# Redesigning an antibody Fv against a bromodomain-containing protein

Our target is a bromodomain-containing protein: RSFSNRLSVSSTERTGGTVTPKRQEQLRFCARLLKEMLSKKHVAYAWPFYKPVDAKALGLHDYHDIIKHPMDLSTIKKKLDNRQYRDAQEFAADVRLMFSNCYKYNPPDHDAHLFQKFRQKAWNDCLKSL

Our starting Fv, with VH and VL each numbered sequentially: VH: QVQLQESGPGLVKPSETLSLTCTVSGFNDDIYADHWVRQAPGKGLEWLGVIFDMEVTEYNTPFTSRLTISVDTSKNQFSLKLSSVTAADTAVYYCARLVRFYGIHWGQGTLVTVSS VL: EIVLTQSPDFQSVTPKEKVTITCRASQSVGNGLHWYQQKPDQSPKLLIKHTKTQASGIPSRFSGSGSGTDFTLTINSLEAEDAATYYCQQRDDFPYTFGQGTKLEIK

Predicted complex (target, then binder):
């Protein structure tokens, strides 16, 4: 169940240089969802995703060998604010990329409570409230 | 290398406020969650609370009315205040910094005795 | 909220033997269970994070296993320097909690 499937009913809108009124409405919703994910309500399990991974600071010498396309909530916010998403599907793809990177770098031992709580409580539950 | 050091008075009178500061050195710019843990003499570890980004705090249930954890990011410091102390609050107090996905760094601990 | 019960409370062991310490949670903590070693007059030292991942610099003789409610710390050839008290900690739900500790002594 992807975020984009819940927001998209039809694909008749053009994907081009300009954003249609319907896609603008969807992107404004994405902005509200992101603001919710970044709020104090979710900090206890969302905080590890707030900023790009600094592999040097964390001593993760293999991080960029394994993760080719880093993603985090601050980067998603900047892209949204700078209108770098053409529709909600591109926004959702980056959220899924962020989660996928976490699984890829930290396989079975990282099916950890914080990551699962963030996906469940910030992402999935916010989708239900729509 | 990351180092944490607790500082503050080692002796506190009953009914007063216990106040400690943890100074963090050698830490690079990343995100973290800062914790306080204590250990009464001869007893186990007791988690007191945590402060996250945006100064969101969570406290262990017995301490919700007496405990304040705060942060001064400009000094790379975080602090504990425990009000209305009694002899039961005598313990070694540890500060700790949890760094995402990496692990946890501990201070060396400081004994605080609550006595008249 | 989540009570962690370690077993045994105390164990006297011979060097080179295999030691197991268990930690049972009163409700599921997923993989959010961590193990610490504490020697007298020292701060706790992280041994195992997220159930089975060794912390940096920890000897390979220390390993962790389990999931959900039942967790085990294993020392696969006890060294004299491993005499210490061992704690489990969960960081799945607030308040974070520690087990009561397991004291290991060398015969």
């Amino acid at each position: 169940r992807s975020f984009s499937n819940r927001l998209s009913v039809s694909s008749t809108e053009r994907t081009g240089g300009t954003v249609t009124p319907k896609r603008q409405e969807q992107l404004r919703f994405c902005a509200r969802l992101l603001k919710e994910m970044l709020s104090k309500k979710h900090v206890a399990y969302a905080w590890p995703f707030y900023k790009p991974v600094d592999a040097k600071a964390l001593g993760l010498h293999d991080y960029h060998d394994i993760i080719k396309h880093p993603m985090d909530l601050s980067t998603i916010k900047k892209k949204l604010d700078n209108r770098q998403y053409r529709d909600a599907q591109e926004f959702a793809a980056d959220v899924r990329l962020m989660f996928s990177n976490c699984y890829k770098y930290n396989p079975p031992d990282h099916d950890a409570h914080l990551f699962q709580k963030f996906r469940q409580k910030a992402w999935n539950d916010c989708l239900k409230s729509l | 290398q990351v180092q944490l050091q607790e500082s503050g008075p080692g002796l506190v009178k009953p009914s007063e406020t216990l106040s400690l500061t943890c100074t963090v050195s050698g830490f690079n710019d990343d995100i973290y969650a800062d914790h306080w843990v204590r250990q009464a003499p001869g007893k186990g570890l007791e988690w007191l609370g945590v402060i996250f980004d945006m100064e969101v705090t969570e406290y262990n249930t017995p301490f919700t009315s007496r405990l304040t954890i705060s942060v001064d990011t400009s000094k790379n410091q975080f602090s504990l205040k425990l009000s209305s102390v009694t002899a039961a609050d005598t313990a070694v107090y540890y500060c700790a910094r949890l760094v995402r996905f990496y692990g946890i760094h501990w201070g060396q601990g400081t004994l605080v005795t609550v006595s008249s | 909220e989540i009570v962690l019960t370690q077993s045994p409370d105390f164990q006297s062991v011979t060097p080179k033997e295999k030691v197991t310490i268990t930690c049972r949670a009163s409700q599921s903590v997923g993989n959010g269970l961590h193990w610490y070693q504490q020697k007298p007059d020292q701060s706790p030292k992280l041994l195992i994070k997220h159930t089975k991942t060794q912390a940096s610099g920890i000897p390979s003789r220390f390993s962790g296993s389990g999931s959900g409610t039942d967790f085990t710390l294993t020392i696969n050839s006890l060294e004299a320097e491993d005499a210490a008290t061992y704690y489990c900690q969960q960081r799945d739900d607030f308040p974070y909690t520690f087990g009561q500790g397991t004291k290991l002594e060398i015969k």

Every structure and every effect on binding here comes from computational prediction, with no laboratory measurement behind it.

## Trial 1

We begin with aspartate in place of VH Val56 and glutamine in place of VL Gly32, and the computed result is far weaker binding. Val56 rests against the target's Lys40 and Val43, while Gly32 only grazes its His113. The variant has no reliable bound structure. A charge may suit that nonpolar contact poorly, or glutamine may need too much room. We keep the starting design.

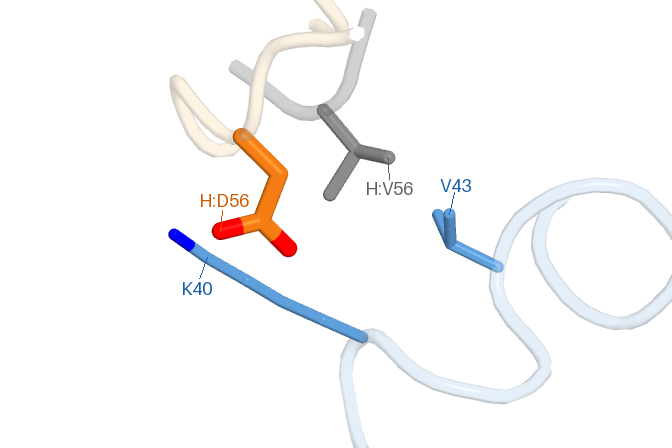
Aspartate in place of VH Val56 near target Lys40 and Val43, with the old side chain gray, the new one orange and target residues blue. Each close-up shows one of several predicted models, with close polar atoms joined by dashes; the discussion ignores those that don't recur across predictions.

## Trial 2

Relative to the best design so far, leucine in place of VH Met54 and glycine in place of VH Arg100 make the predicted interaction much weaker. Met54 lies against target Lys40, Val43 and Tyr50. Arg100, in CDR-H3, touches target Trp47, Pro48 and Val53, and hydrogen-bonds to the backbone of Pro48, Lys51 and Pro52. Glycine has no side chain to do that work, which may be why the variant cannot be placed with confidence, though the leucine could contribute.

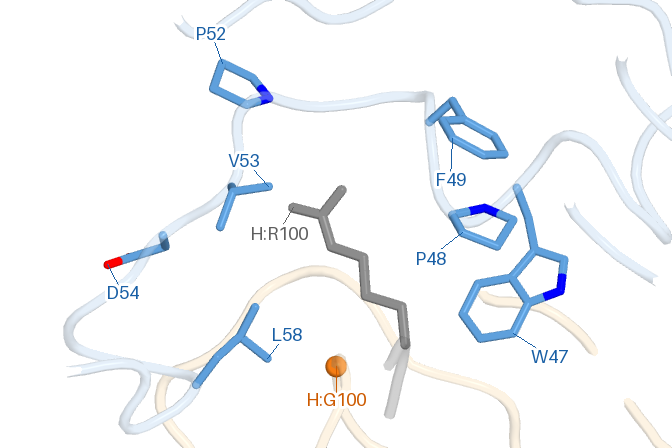
Glycine in place of VH Arg100, overlaid on the earlier pose, near target Trp47, Pro48 and Pro52.

## Trial 3

Now take isoleucine in place of VL His50 and tyrosine in place of VL Phe94. It seems from the prediction that this variant binds more strongly than the best design so far. His50, in CDR-L2, hardly reaches target Ala112, whereas isoleucine settles against target His110. Tyrosine keeps phenylalanine's contact with target Ala44, and elsewhere VH Tyr102 now meets target His113. The added packing plausibly helps, but we cannot credit either swap alone. We carry both forward.

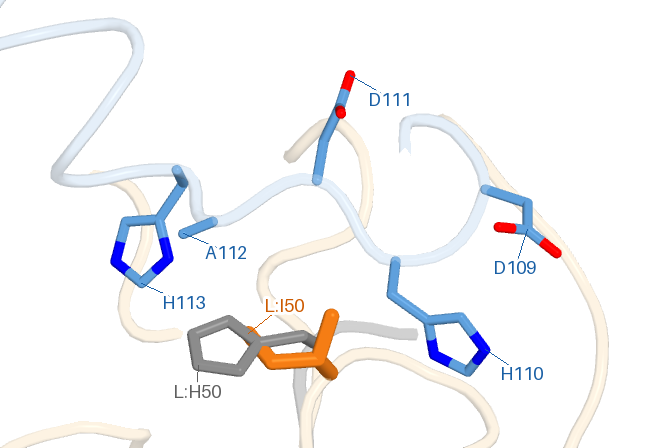
Isoleucine in place of VL His50, with target Asp109 through His113.

## Trial 4

According to the prediction, a variant with isoleucine in place of VH Phe101 and tryptophan in place of VH Tyr102 binds far worse than the best design so far. The Phe101 ring sits in a largely hydrophobic pocket formed by target Val53, Leu58, Leu60, Tyr105 and Asn106. Isoleucine reaches only Leu60. Tryptophan trades target His113 for Leu114, and VL Ile50 loses target His110. A poorly filled pocket is a likely cause, and we keep neither swap.

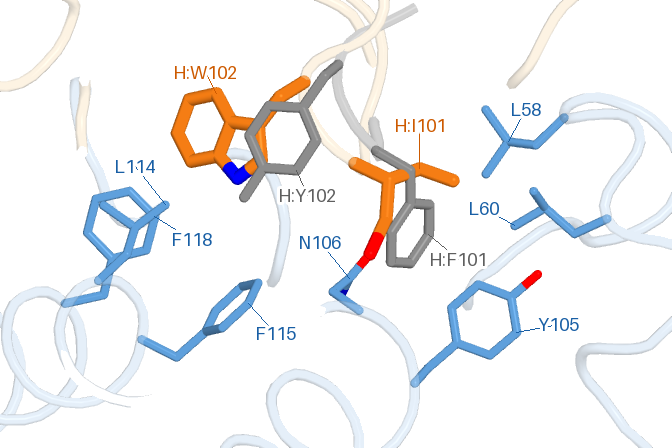
Isoleucine in place of VH Phe101 and tryptophan in place of VH Tyr102, near target Leu60, Tyr105 and Leu114.

## Trial 5

Putting tyrosine in place of VH Arg100 and leucine in place of VL Arg91 greatly weakens modelled binding. Before the swaps, Arg100 bonds to the target backbone, and Arg91 has a backbone hydrogen bond with target His113. Afterwards we have no trustworthy arrangement to inspect. Tyrosine's hydroxyl probably cannot stand in for arginine's spread of hydrogen-bond donors, but with both arginines gone, the blame is hard to assign.

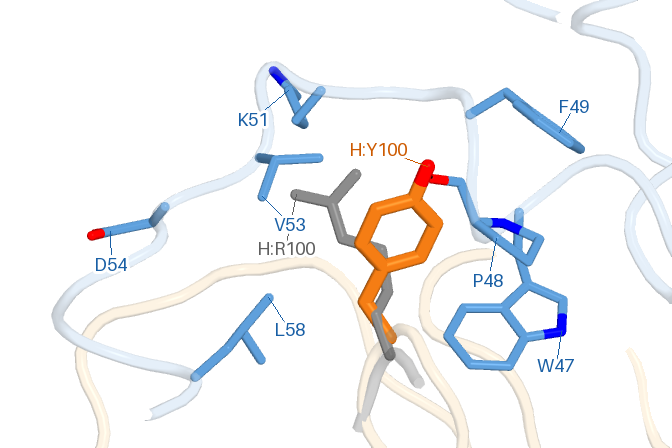
Tyrosine in place of VH Arg100, near target Trp47, Pro48 and Lys51.

## Trial 6

Should the binder carry tyrosine in place of VH Arg100 and tryptophan in place of VH Phe101, its affinity is expected to fall sharply. Again, no dependable complex emerges. Notice that VL Arg91 is intact this time, so suspicion grows around position 100. Still, tryptophan is larger than phenylalanine and might crowd the pocket by target Leu60 and Tyr105.

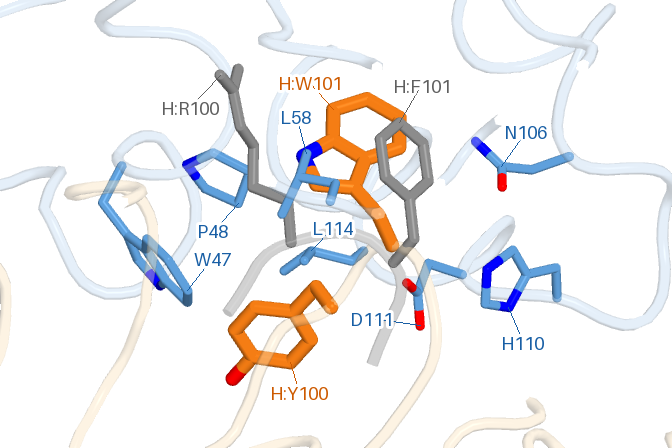
Tyrosine in place of VH Arg100 and tryptophan in place of VH Phe101, near target Trp47, Pro48, Leu58 and Asn106.

## Trial 7

For valine in place of VH Phe101 and serine in place of VL Asp93, the computation gives much weaker binding. Asp93 only brushes target Lys117, whereas Phe101 occupies the pocket. The variant's placement is too uncertain to give us new contacts, but we can infer that small, branched valine is a poor substitute for the ring.

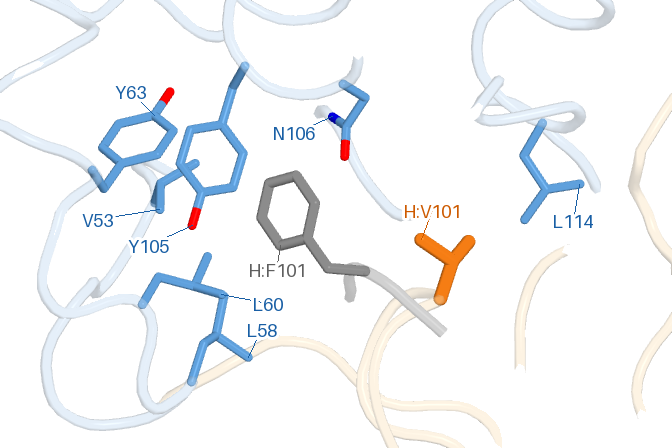
Valine in place of VH Phe101, near target Val53, Leu58, Leu60 and Tyr105.

## Trial 8

Compared with the best design so far, valine in place of VH Arg100 and threonine in place of VL Gly32 make the modelled interaction far weaker. No convincing bound structure results. Valine's side chain cannot donate hydrogen bonds to the target backbone, which would account for the loss. Threonine also adds bulk where glycine just reaches target His113.

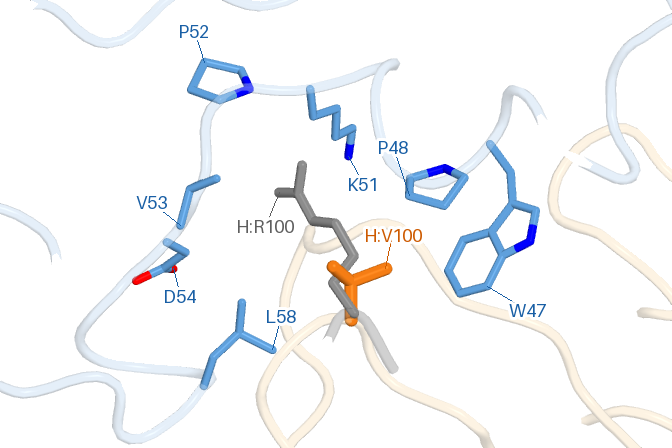
Valine in place of VH Arg100, overlaid on the earlier pose, near target Pro48, Lys51 and Pro52.

## Trial 9

What about methionine in place of both VH Ile31 and VH Arg100? In the model, this variant appears to bind much less strongly than the best design so far. Ile31, in CDR-H1, nestles against target Trp47, Tyr50 and Lys51, and we cannot say where either methionine ends up. Methionine is long and flexible like arginine but lacks its charge and donors, so reach alone may be insufficient at position 100.

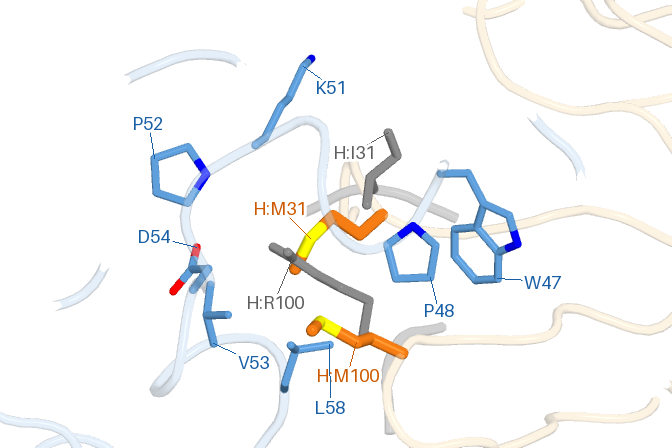
Methionine in place of VH Arg100 and VH Ile31, near target Trp47, Pro48, Lys51 and Pro52.

## Trial 10

With tyrosine in place of VH Phe52 and histidine in place of VL Asn31, the prediction says the variant binds better than the best design so far. Tyrosine keeps the ring against target Val43, Ala44 and Trp47. Histidine only skims target Asp111 and His113, where asparagine rests against Asp111.

Those local contacts hardly explain the gain. Elsewhere, though, VH Tyr102 forms hydrogen bonds to the backbone of target His113 and Leu114, which may help. VH Asp29 takes over target Leu58 from VH Asp30, which also leaves target Asp54, and VH Arg100 slips off target Val53. Both swaps go forward.

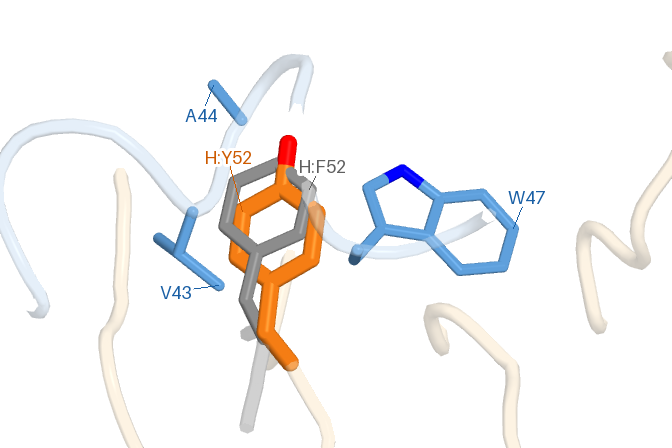
Tyrosine in place of VH Phe52, with target Val43, Ala44 and Trp47.

## Trial 11

Introducing threonine in place of VH Leu98 and serine in place of VL Asp92 weakens predicted binding. Leucine leans on target Trp47, which the shorter threonine scarcely reaches. Asp92 touches and hydrogen-bonds to target His113, and makes a salt bridge and a backbone hydrogen bond with target Lys117. Uncharged serine keeps only a faint touch on His113, and VH Tyr102 loses its bonds to the target backbone. Either swap could be responsible, and we drop both.

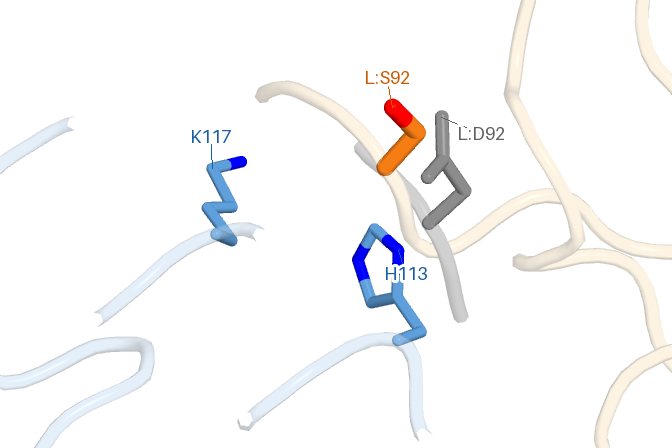
Serine in place of VL Asp92, with target His113 and Lys117.

## Trial 12

If the binder takes proline in place of VH Asp53 and phenylalanine in place of VL Tyr94, its predicted affinity rises. Asp53, in CDR-H2, has no lasting contact with the target, while proline fits against target Val43, Trp47 and Tyr50. Phenylalanine restores the starting residue and still touches target Ala44. A nonpolar ring on a hydrophobic patch is an appealing explanation, although this trial does not isolate it. We keep both swaps.

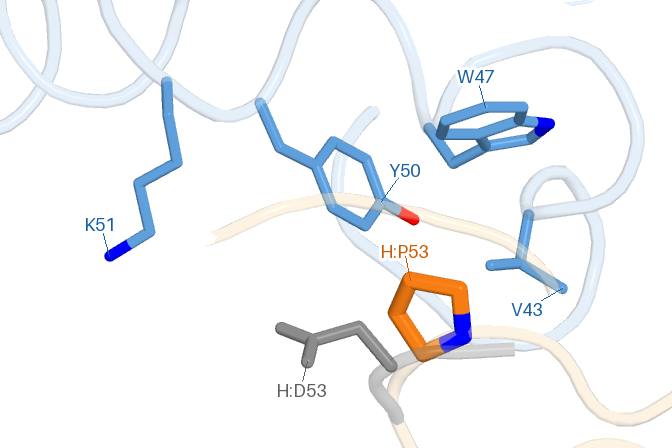
Proline in place of VH Asp53, with target Val43, Trp47, Tyr50 and Lys51.

## Trial 13

For phenylalanine in place of VH Tyr52 and valine in place of VH Arg100, computed binding is far weaker. Phenylalanine keeps the same neighbours as tyrosine, valine still touches target Trp47 and Pro48, and VH Phe101 even gains target Asn106. What disappears is arginine's hydrogen bonding to the target backbone. That suggests packing alone is not enough at position 100, though losing the Tyr52 hydroxyl may also cost something.

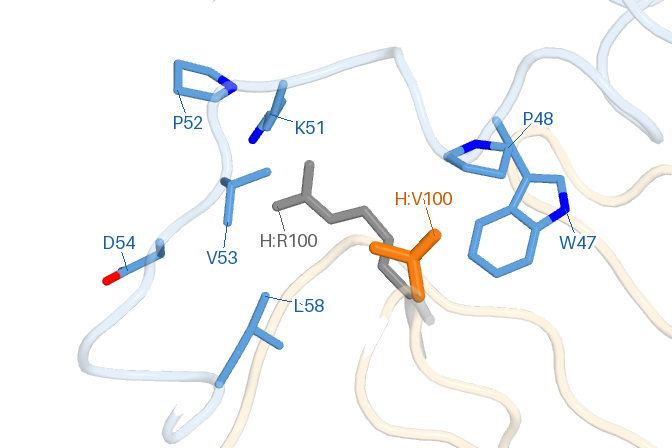
Valine in place of VH Arg100, near target Trp47, Pro48, Lys51 and Pro52.

## Trial 14

Against the best design so far, leucine in place of VH Arg100 and glutamate in place of VH Phe101 make the predicted interaction much weaker. Leucine touches target Pro48 and Leu58 but makes none of the backbone bonds. Phe101 lies among target Val53, Leu58, Leu60, Tyr105 and Phe115, whereas glutamate merely grazes Asn106. Burying a charge in such a pocket is costly, so both swaps probably hurt.

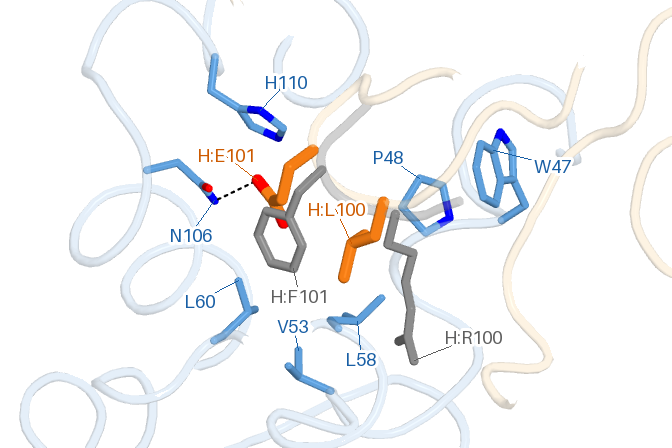
Leucine in place of VH Arg100 and glutamate in place of VH Phe101, near target Pro48, Leu58, Leu60 and Asn106.

## Trial 15

With leucine in place of VH Phe101 and asparagine in place of VL Thr53, the modelled variant seems to bind about as strongly as the best design so far. Leucine stays in the pocket, against target Leu60, Tyr63 and Tyr105. Thr53 hardly meets target His110, while asparagine contacts target Asn106 and hydrogen-bonds to the backbone of Pro107. VL His31 gains target Pro108, but VH Pro53 loses target Tyr50 and VH Arg100 loses its bond to target Pro48.

Leucine branches farther from the backbone than isoleucine or valine and may fit better, or the asparagine may offset a loss. Neither swap is carried forward.

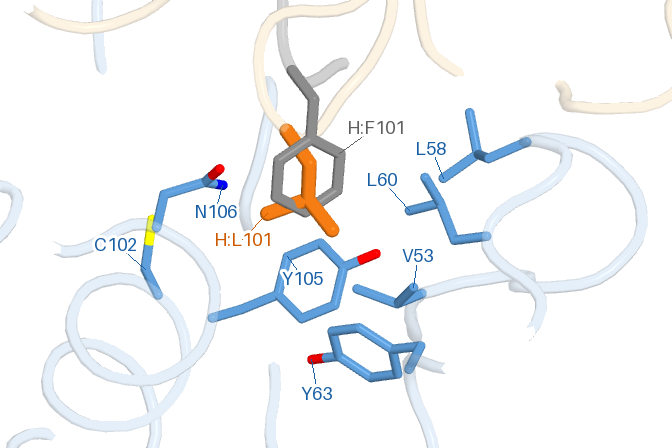
Leucine in place of VH Phe101, near target Leu60, Tyr63 and Tyr105.

## What this target wants from a binder

The best design overall comes from trial 12: VH: QVQLQESGPGLVKPSETLSLTCTVSGFNDDIYADHWVRQAPGKGLEWLGVIYPMEVTEYNTPFTSRLTISVDTSKNQFSLKLSSVTAADTAVYYCARLVRFYGIHWGQGTLVTVSS VL: EIVLTQSPDFQSVTPKEKVTITCRASQSVGHGLHWYQQKPDQSPKLLIKITKTQASGIPSRFSGSGSGTDFTLTINSLEAEDAATYYCQQRDDFPYTFGQGTKLEIK

It differs from the start by VH Tyr52 and Pro53 and VL His31 and Ile50. It is predicted to bind far better, with moderate confidence in the modelled interface.

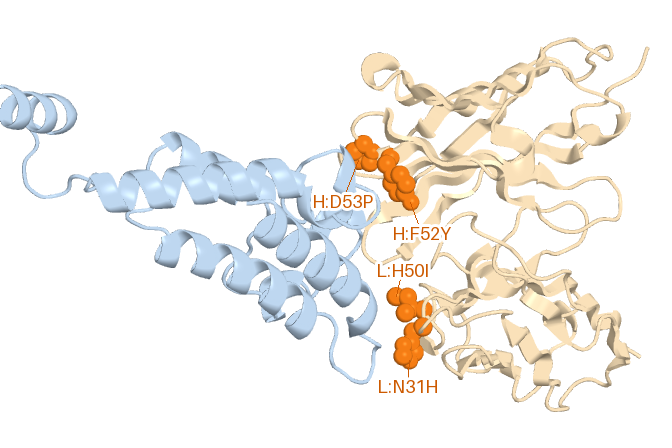
The whole final complex, with the target pale blue, the binder pale orange and side chains that differ from the start as orange spheres.

So what do the predictions favor? First, arginine at VH 100, bonding to the backbone of target Pro48, Lys51 and Pro52. Every replacement fares far worse, although each comes with a second swap. Next door, they favor a hydrophobic side chain at VH 101 that fits the pocket by target Leu60 and Tyr105: phenylalanine, or perhaps leucine.

They also favor nonpolar and aromatic cover over target Val43, Ala44, Trp47 and Tyr50, supplied by VH Ile31, Tyr52, Pro53, Met54, Val56 and Leu98, along with VL Phe94. At the polar edge, they favor keeping VL Asp92 near target Lys117, while VL His31 hydrogen-bonds to target Asp111.

Finally, as far as paired swaps can tell us, the predictions argue against giving up VH Arg100, against beta-branched, oversized or charged residues at VH 101, and against acidic side chains facing the hydrophobic patch.